Researcher: The target is a colicin D immunity protein domain-containing protein from Intrasporangiaceae.

Target sequence: MQVYEEMVRDALSELADEDFQRQVWTSLTPSGQSSLEECWERLFDDSGLGAALDGPTEVFGEHPDQCLRELDAALRLVPATASADDVIASDEMGLVRGLAKSTLGHLPD

Starting binder: SVEELYKRLRALARPMRYSDLSLEEMRERIRKTEEILRELEEEPESELAEFVRFRSNQFIGALRRNIARKEAAQ

In silico complex, binder last:
């Protein structure tokens, strides 16, 4: 399974970036849109990362891989029915932003 | 109302990893999202209606991609 590392890094950067989230996730215009759900799909599904993490071989190393698994677990706690504004303001999303920032710092150059 | 259709879409598109869904669950979410799109046709056009239509189609596309991915893995 191929992992698209630039997609992973871009999705992590978006998850860490509260200002981007407030500007883009709340937008009602179709062009240039993103959302928590789109970002999460890019990070684990479209990138191939999720399948690779479930496999037997390390992706980025033991510690970065564990950070990614913890980030996935934190994402599952974000309220499903909340508006974009409520998601961004939530404690759960605050945790996600912190984990995403930390995970970026642990990825190999 | 468009607001109620948007609430229904958000409930279907709740944060989750697509790999956790069965083929049946993904197909059911497509069917329910298509129902939202049909009901949206009866609503007056608005900025929110355009947004809900865009997001619904985007969600269906994501589900179809992940159905294909899961079927290929079998």
């Amino acid at each position: 399974m191929q992992v698209y590392e630039e997609m992973v890094r871009d999705a992590l950067s978006e998850l860490a970036d509260e200002d981007f989230q407030r500007q883009v996730w709340t937008s009602l215009t179709p062009s240039g849109q993103s959302s928590l759900e789109e970002c999460w799909e890019r990070l684990f599904d479209d990138s191939g990362l999720g399948a690779a993490l479930d496999g037997p071989t390390e992706v980025f190393g033991e510690h970065p891989d564990q950070c990614l698994r913890e980030l996935d677990a934190a994402l599952r706690l974000v309220p499903a029915t909340a508006s974009a504004d409520d998601v961004i303001a939530s404690d759960e999303m605050g945790l996600v932003r912190g984990l995403a920032k930390s995970t970026l710092g642990h990825l190999p150059d | 109302s468009v607001e109620e259709l948007y609430k229904r879409l958000r409930a279907l598109a709740r944060p989750m990893r697509y790999s956790d869904l069965s083929l049946e669950e993904m197909r059911e979410r497509i069917r329910k999202t298509e129902e939202i799109l049909r009901e949206l046709e009866e609503e007056p056009e608005s900025e929110l209606a355009e947004f809900v239509r865009f997001r619904s189609n985007q969600f269906i596309g994501a589900l179809r991609r992940n159905i294909a991915r899961k079927e290929a893995a079998q």

Modeller: All structures and binding outcomes here are predictions from modelled complexes, not measurements.

Researcher: What does R65Y do, in the binder's third helix?

Modeller: It is predicted to weaken binding. R65 forms salt bridges with the target's E41 and D46, while the tyrosine variant has no reliable placement. A neutral ring probably cannot replace a positive charge between two carboxylates.

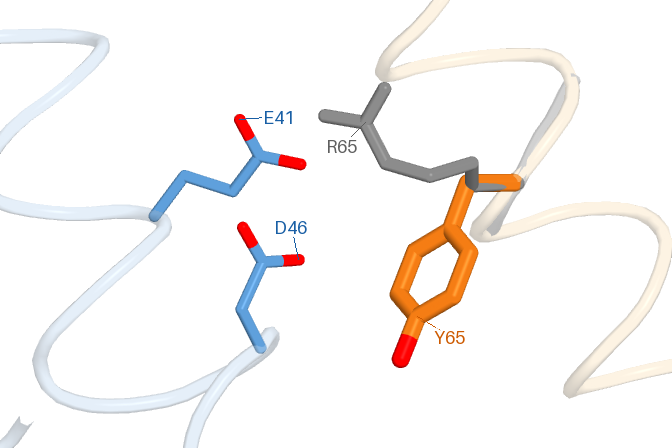
R65Y laid onto the earlier pose near target E41 and D46, with the old side chain gray, the new one orange and target residues blue. The close-ups each come from a single predicted structure, whose polar contacts are dashed; the discussion ignores those that don't recur across predictions.

Researcher: And D20E, in the binder's loop?

Modeller: Predicted binding is about unchanged. Either acid pairs with target R76, so the extra length seems to add nothing, and binder R14 loses its contact with target A80. D20 stays.

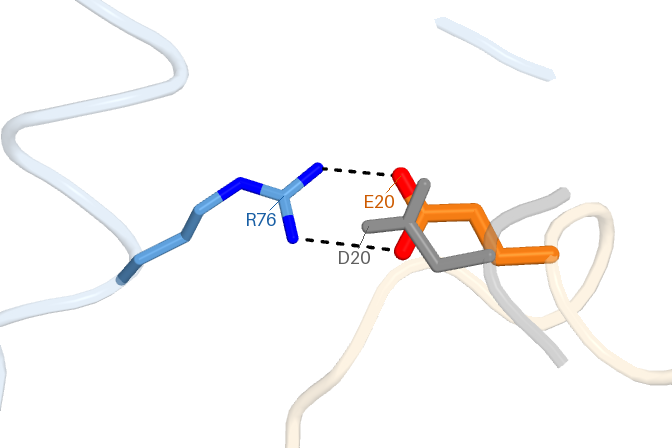
D20E beside target R76.

Researcher: How does Q58R fare, in the third helix?

Modeller: It scores above the starting design. Glutamine only rests against target E38, whereas arginine forms a salt bridge with it and hydrogen-bonds to the backbone of target Q33. Its charge and reach likely explain the gain. Binder R17 also settles against target D72. This variant becomes the parent sequence.

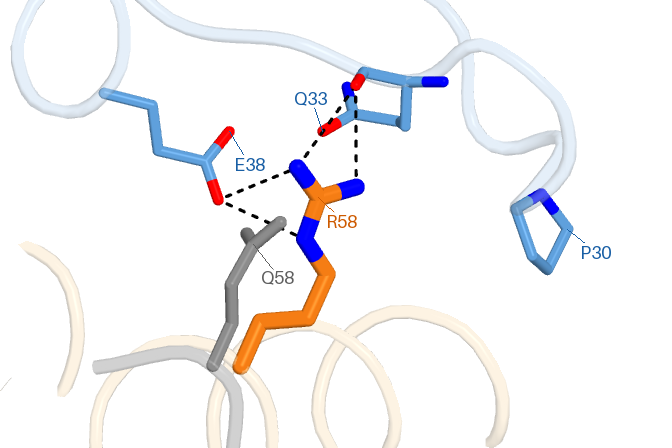
Q58R with target P30, Q33 and E38.

Researcher: What about F54W, one turn earlier?

Modeller: It scores level with the parent sequence, so F54 remains. Both rings lie against target P30 and Q33, and the larger one finds no new partner. The binder's loop also loses contacts with target W40, D45 and D72.

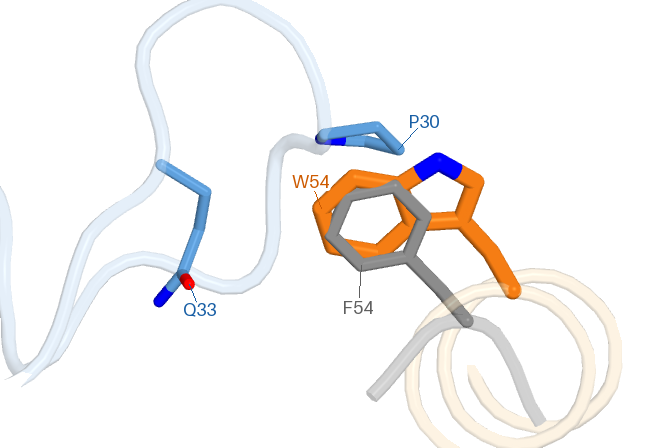
F54W with target P30 and Q33.

Researcher: What happens with R10A, in the first helix?

Modeller: The substitution is predicted to weaken binding. Arginine reaches target S83, but alanine makes no lasting contact. The same loop contacts disappear as with F54W, which scores level, so they alone are unlikely to explain the drop. The long side chain may matter.

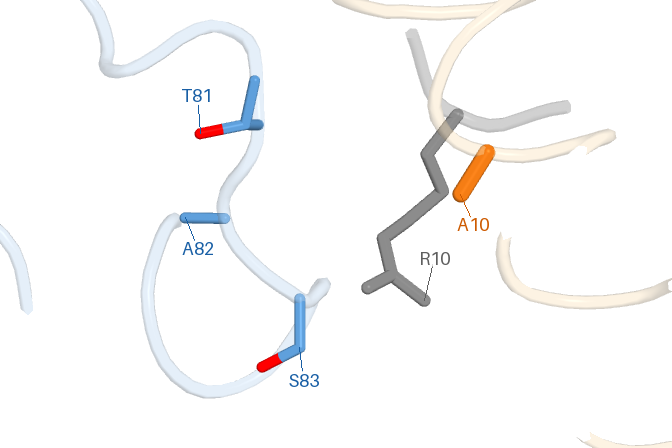
R10A near target T81, A82 and S83.

Researcher: How about F51W, in the third helix?

Modeller: It scores below the parent sequence. F51 sits against target L28 and Q33, and with tryptophan the binder's position becomes uncertain. The double ring may be too bulky for that spot.

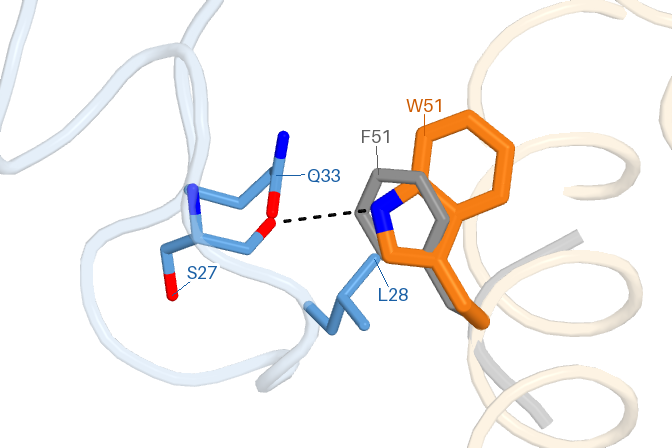
F51W with target S27, L28 and Q33.

Researcher: And F51Y?

Modeller: Tyrosine is also predicted to weaken binding, again without a dependable pose. It adds only a hydroxyl, so the two results suggest that the surface by target L28 suits a plain nonpolar ring, with little tolerance for extra size or polarity. F51 stays.

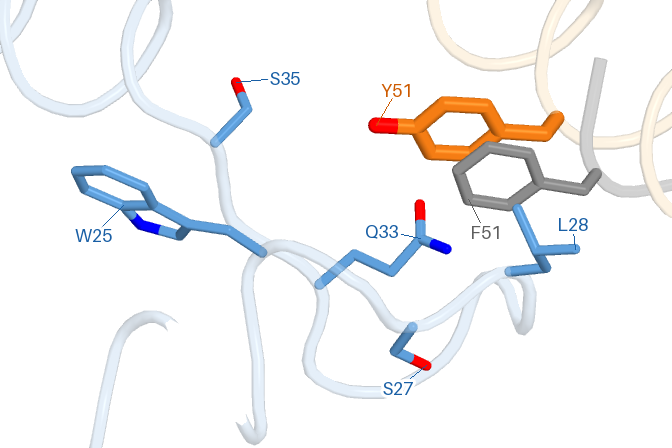
F51Y with target W25, S27, L28, Q33 and S35.

Researcher: What does R17V do in the loop?

Modeller: Predicted binding weakens sharply. R17 lies against target W40 and F44 and forms salt bridges with D45 and D72, despite the like charge of target R76 nearby. The valine variant cannot be placed reliably. A short, neutral side chain presumably gives up both the packing and the charge pairing.

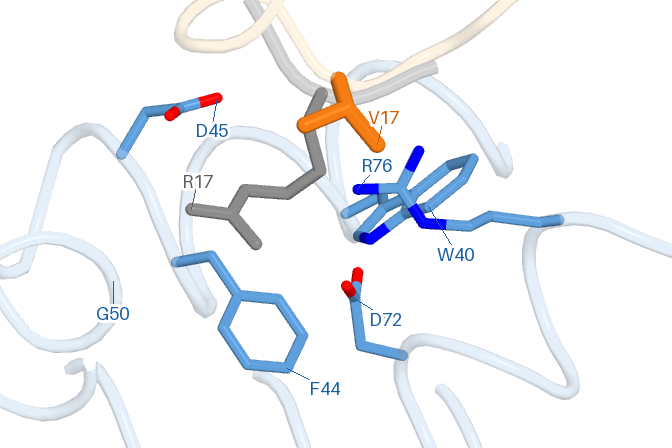
R17V laid onto the earlier pose among target W40, F44, D45, G50, D72 and R76.

Researcher: Back in the third helix, how does R58M compare?

Modeller: It scores far below the parent sequence, with no trustworthy pose. Methionine is long and flexible, but can reproduce neither arginine's salt bridge with target E38 nor its hydrogen bond to the Q33 backbone. Length alone appears insufficient.

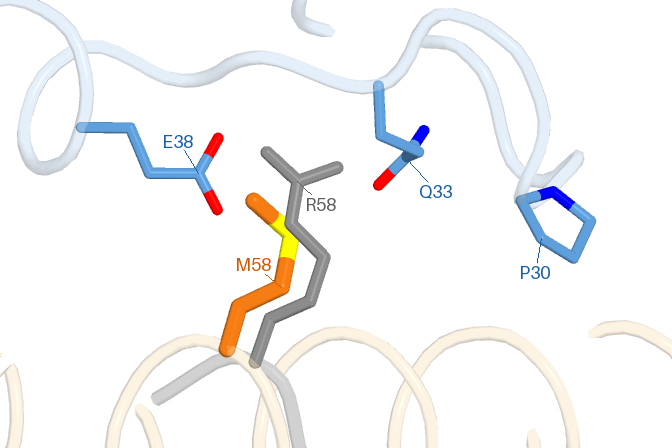
R58M with target P30, Q33 and E38.

Researcher: And R58F?

Modeller: This too is predicted to weaken binding greatly, and leaves the docking uncertain. Arginine leads, glutamine follows and both nonpolar residues trail, which suggests that this site by target E38 favors a hydrogen-bond donor, preferably a charged one.

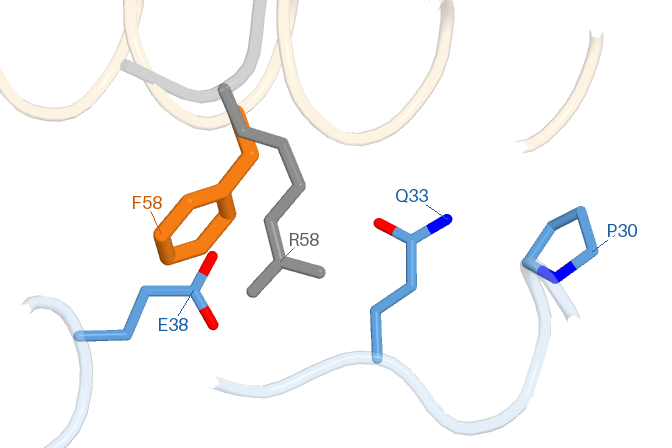
R58F with target P30, Q33 and E38.

Researcher: What about E47M, near the start of that helix?

Modeller: The variant scores far below the parent sequence and has no settled pose. E47 holds no persistent target contact in the parent sequence, so the contacts do not explain this. The glutamate is retained.

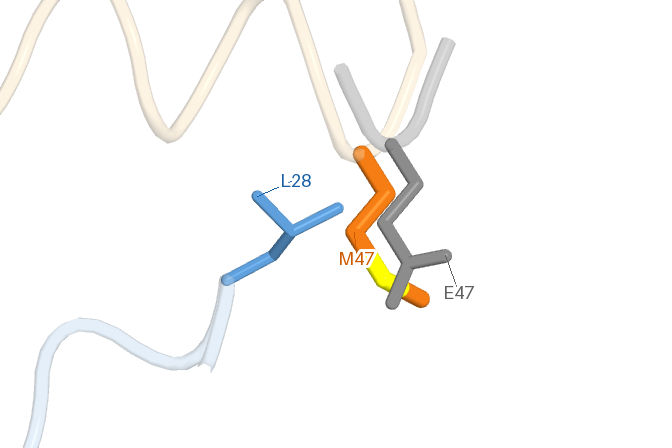
E47M near target L28.

Researcher: How does M16G fare, in the loop?

Modeller: It is predicted to strengthen binding and joins the parent sequence. Both residues only graze target W40. Elsewhere, binder S19 gains a hydrogen bond to target D45 and binder R69 a salt bridge with target E41, while binder P15, R17 and Y18 each lose a contact. Removing the side chain may let the loop settle differently.

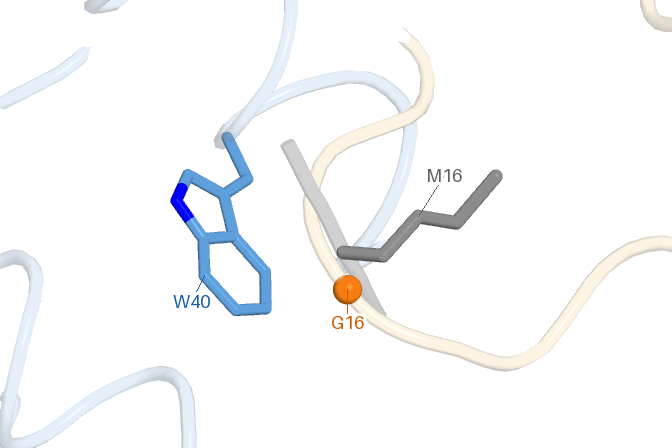
M16G beside target W40.

Researcher: And L48F, in the third helix?

Modeller: It makes no real difference to predicted binding. Leucine and phenylalanine both lean on target L28, and either nonpolar group seems adequate. L48 stays.

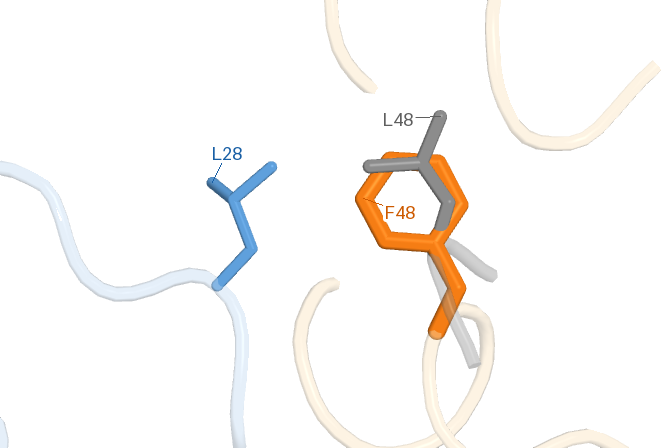
L48F beside target L28.

Researcher: What does F54L do?

Modeller: It scores far above the parent sequence and is carried forward. Leucine keeps the contact with target P30, binder E47 and E50 now meet that proline too, and binder Y6 reaches target L28. The gain comes even though binder R58 loses its hydrogen bond to the target's Q33 backbone and binder R65 its salt bridge with target E41. Since tryptophan brings no benefit here, I infer that a smaller side chain lets the surfaces fit more closely.

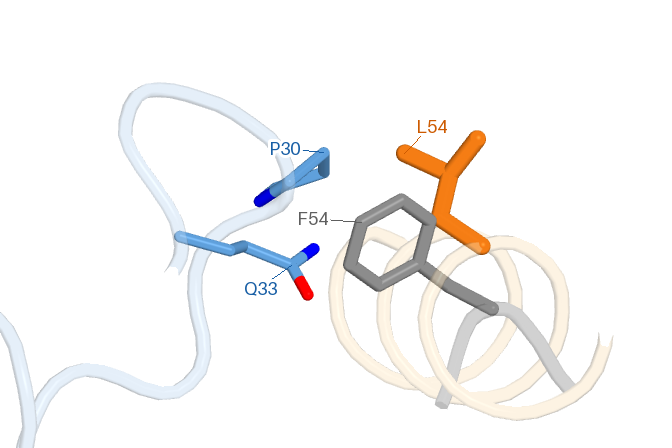
F54L with target P30 and Q33.

Researcher: What about G16F, in the loop?

Modeller: It is predicted to weaken binding substantially, so glycine stays. Glycine brushes target E37 and W40, and the ring brushes only W40. The two interactions lost with F54L return, along with a backbone hydrogen bond from binder Y18 to target D45. However, binder Y6, Y18 and S19 lose their contacts with target L28, E37 and D45, respectively. As glycine also outscores methionine, bulk here probably hinders the loop's fit.

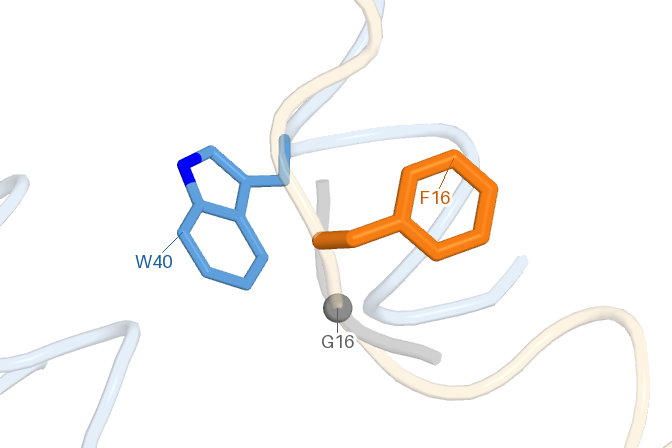
G16F beside target W40.

Researcher: And A62M, in the third helix?

Modeller: This step scores above the parent sequence and is kept. Alanine touches only target E41, while methionine spans E38 and E41, plausibly lying along their nonpolar stems. Binder L54 now meets target Q33, and binder R58 shifts its hydrogen bond to that residue's backbone. Binder Y18 and F51 lose contact with target E41 and T29, respectively.

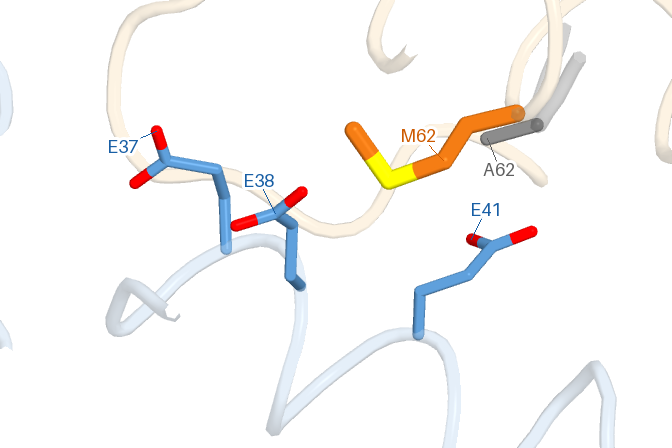
A62M with target E37, E38 and E41.

Researcher: Which design is best overall?

Modeller: The one carrying M16G/F54L/Q58R/A62M. It scores far above the start, and its interface is predicted with confidence.

Final binder: SVEELYKRLRALARPGRYSDLSLEEMRERIRKTEEILRELEEEPESELAEFVRLRSNRFIGMLRRNIARKEAAQ

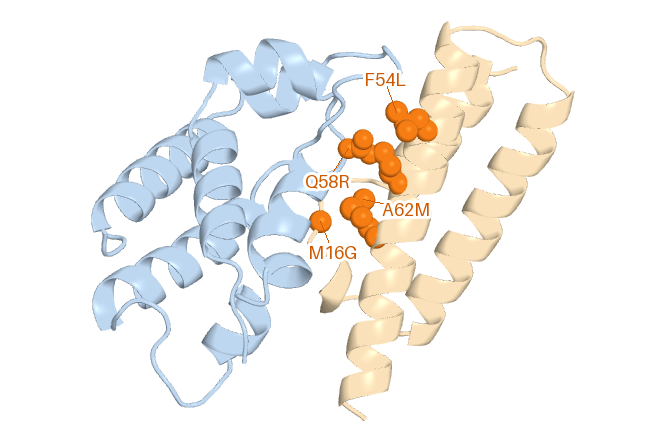
The final complex, with the target pale blue, the binder pale orange and side chains that differ from the start as orange spheres.

Researcher: What does this target want from a binder?

Modeller: The predictions favor arginines facing its acidic surface. Binder R17 pairs with target D45 and D72 while covering W40 and F44, binder R58 pairs with target E38, and binder R65 with target D46. Every neutral replacement tried for these scores lower. Binder R55 and R69 add salt bridges, though neither is tested by substitution, and either acid at binder position 20 can meet target R76.

Around target L28, P30 and Q33, the predictions favor nonpolar side chains of the right size: phenylalanine at binder position 51 and leucine at 54. They also favor methionine's reach at 62 and glycine at 16.

The changes to avoid are bulk at 16, tryptophan or tyrosine at 51, and nonpolar residues at 58. Binder R10 and E47 are also worth keeping, since R10A and E47M are both predicted to weaken binding despite the modest contacts at those positions.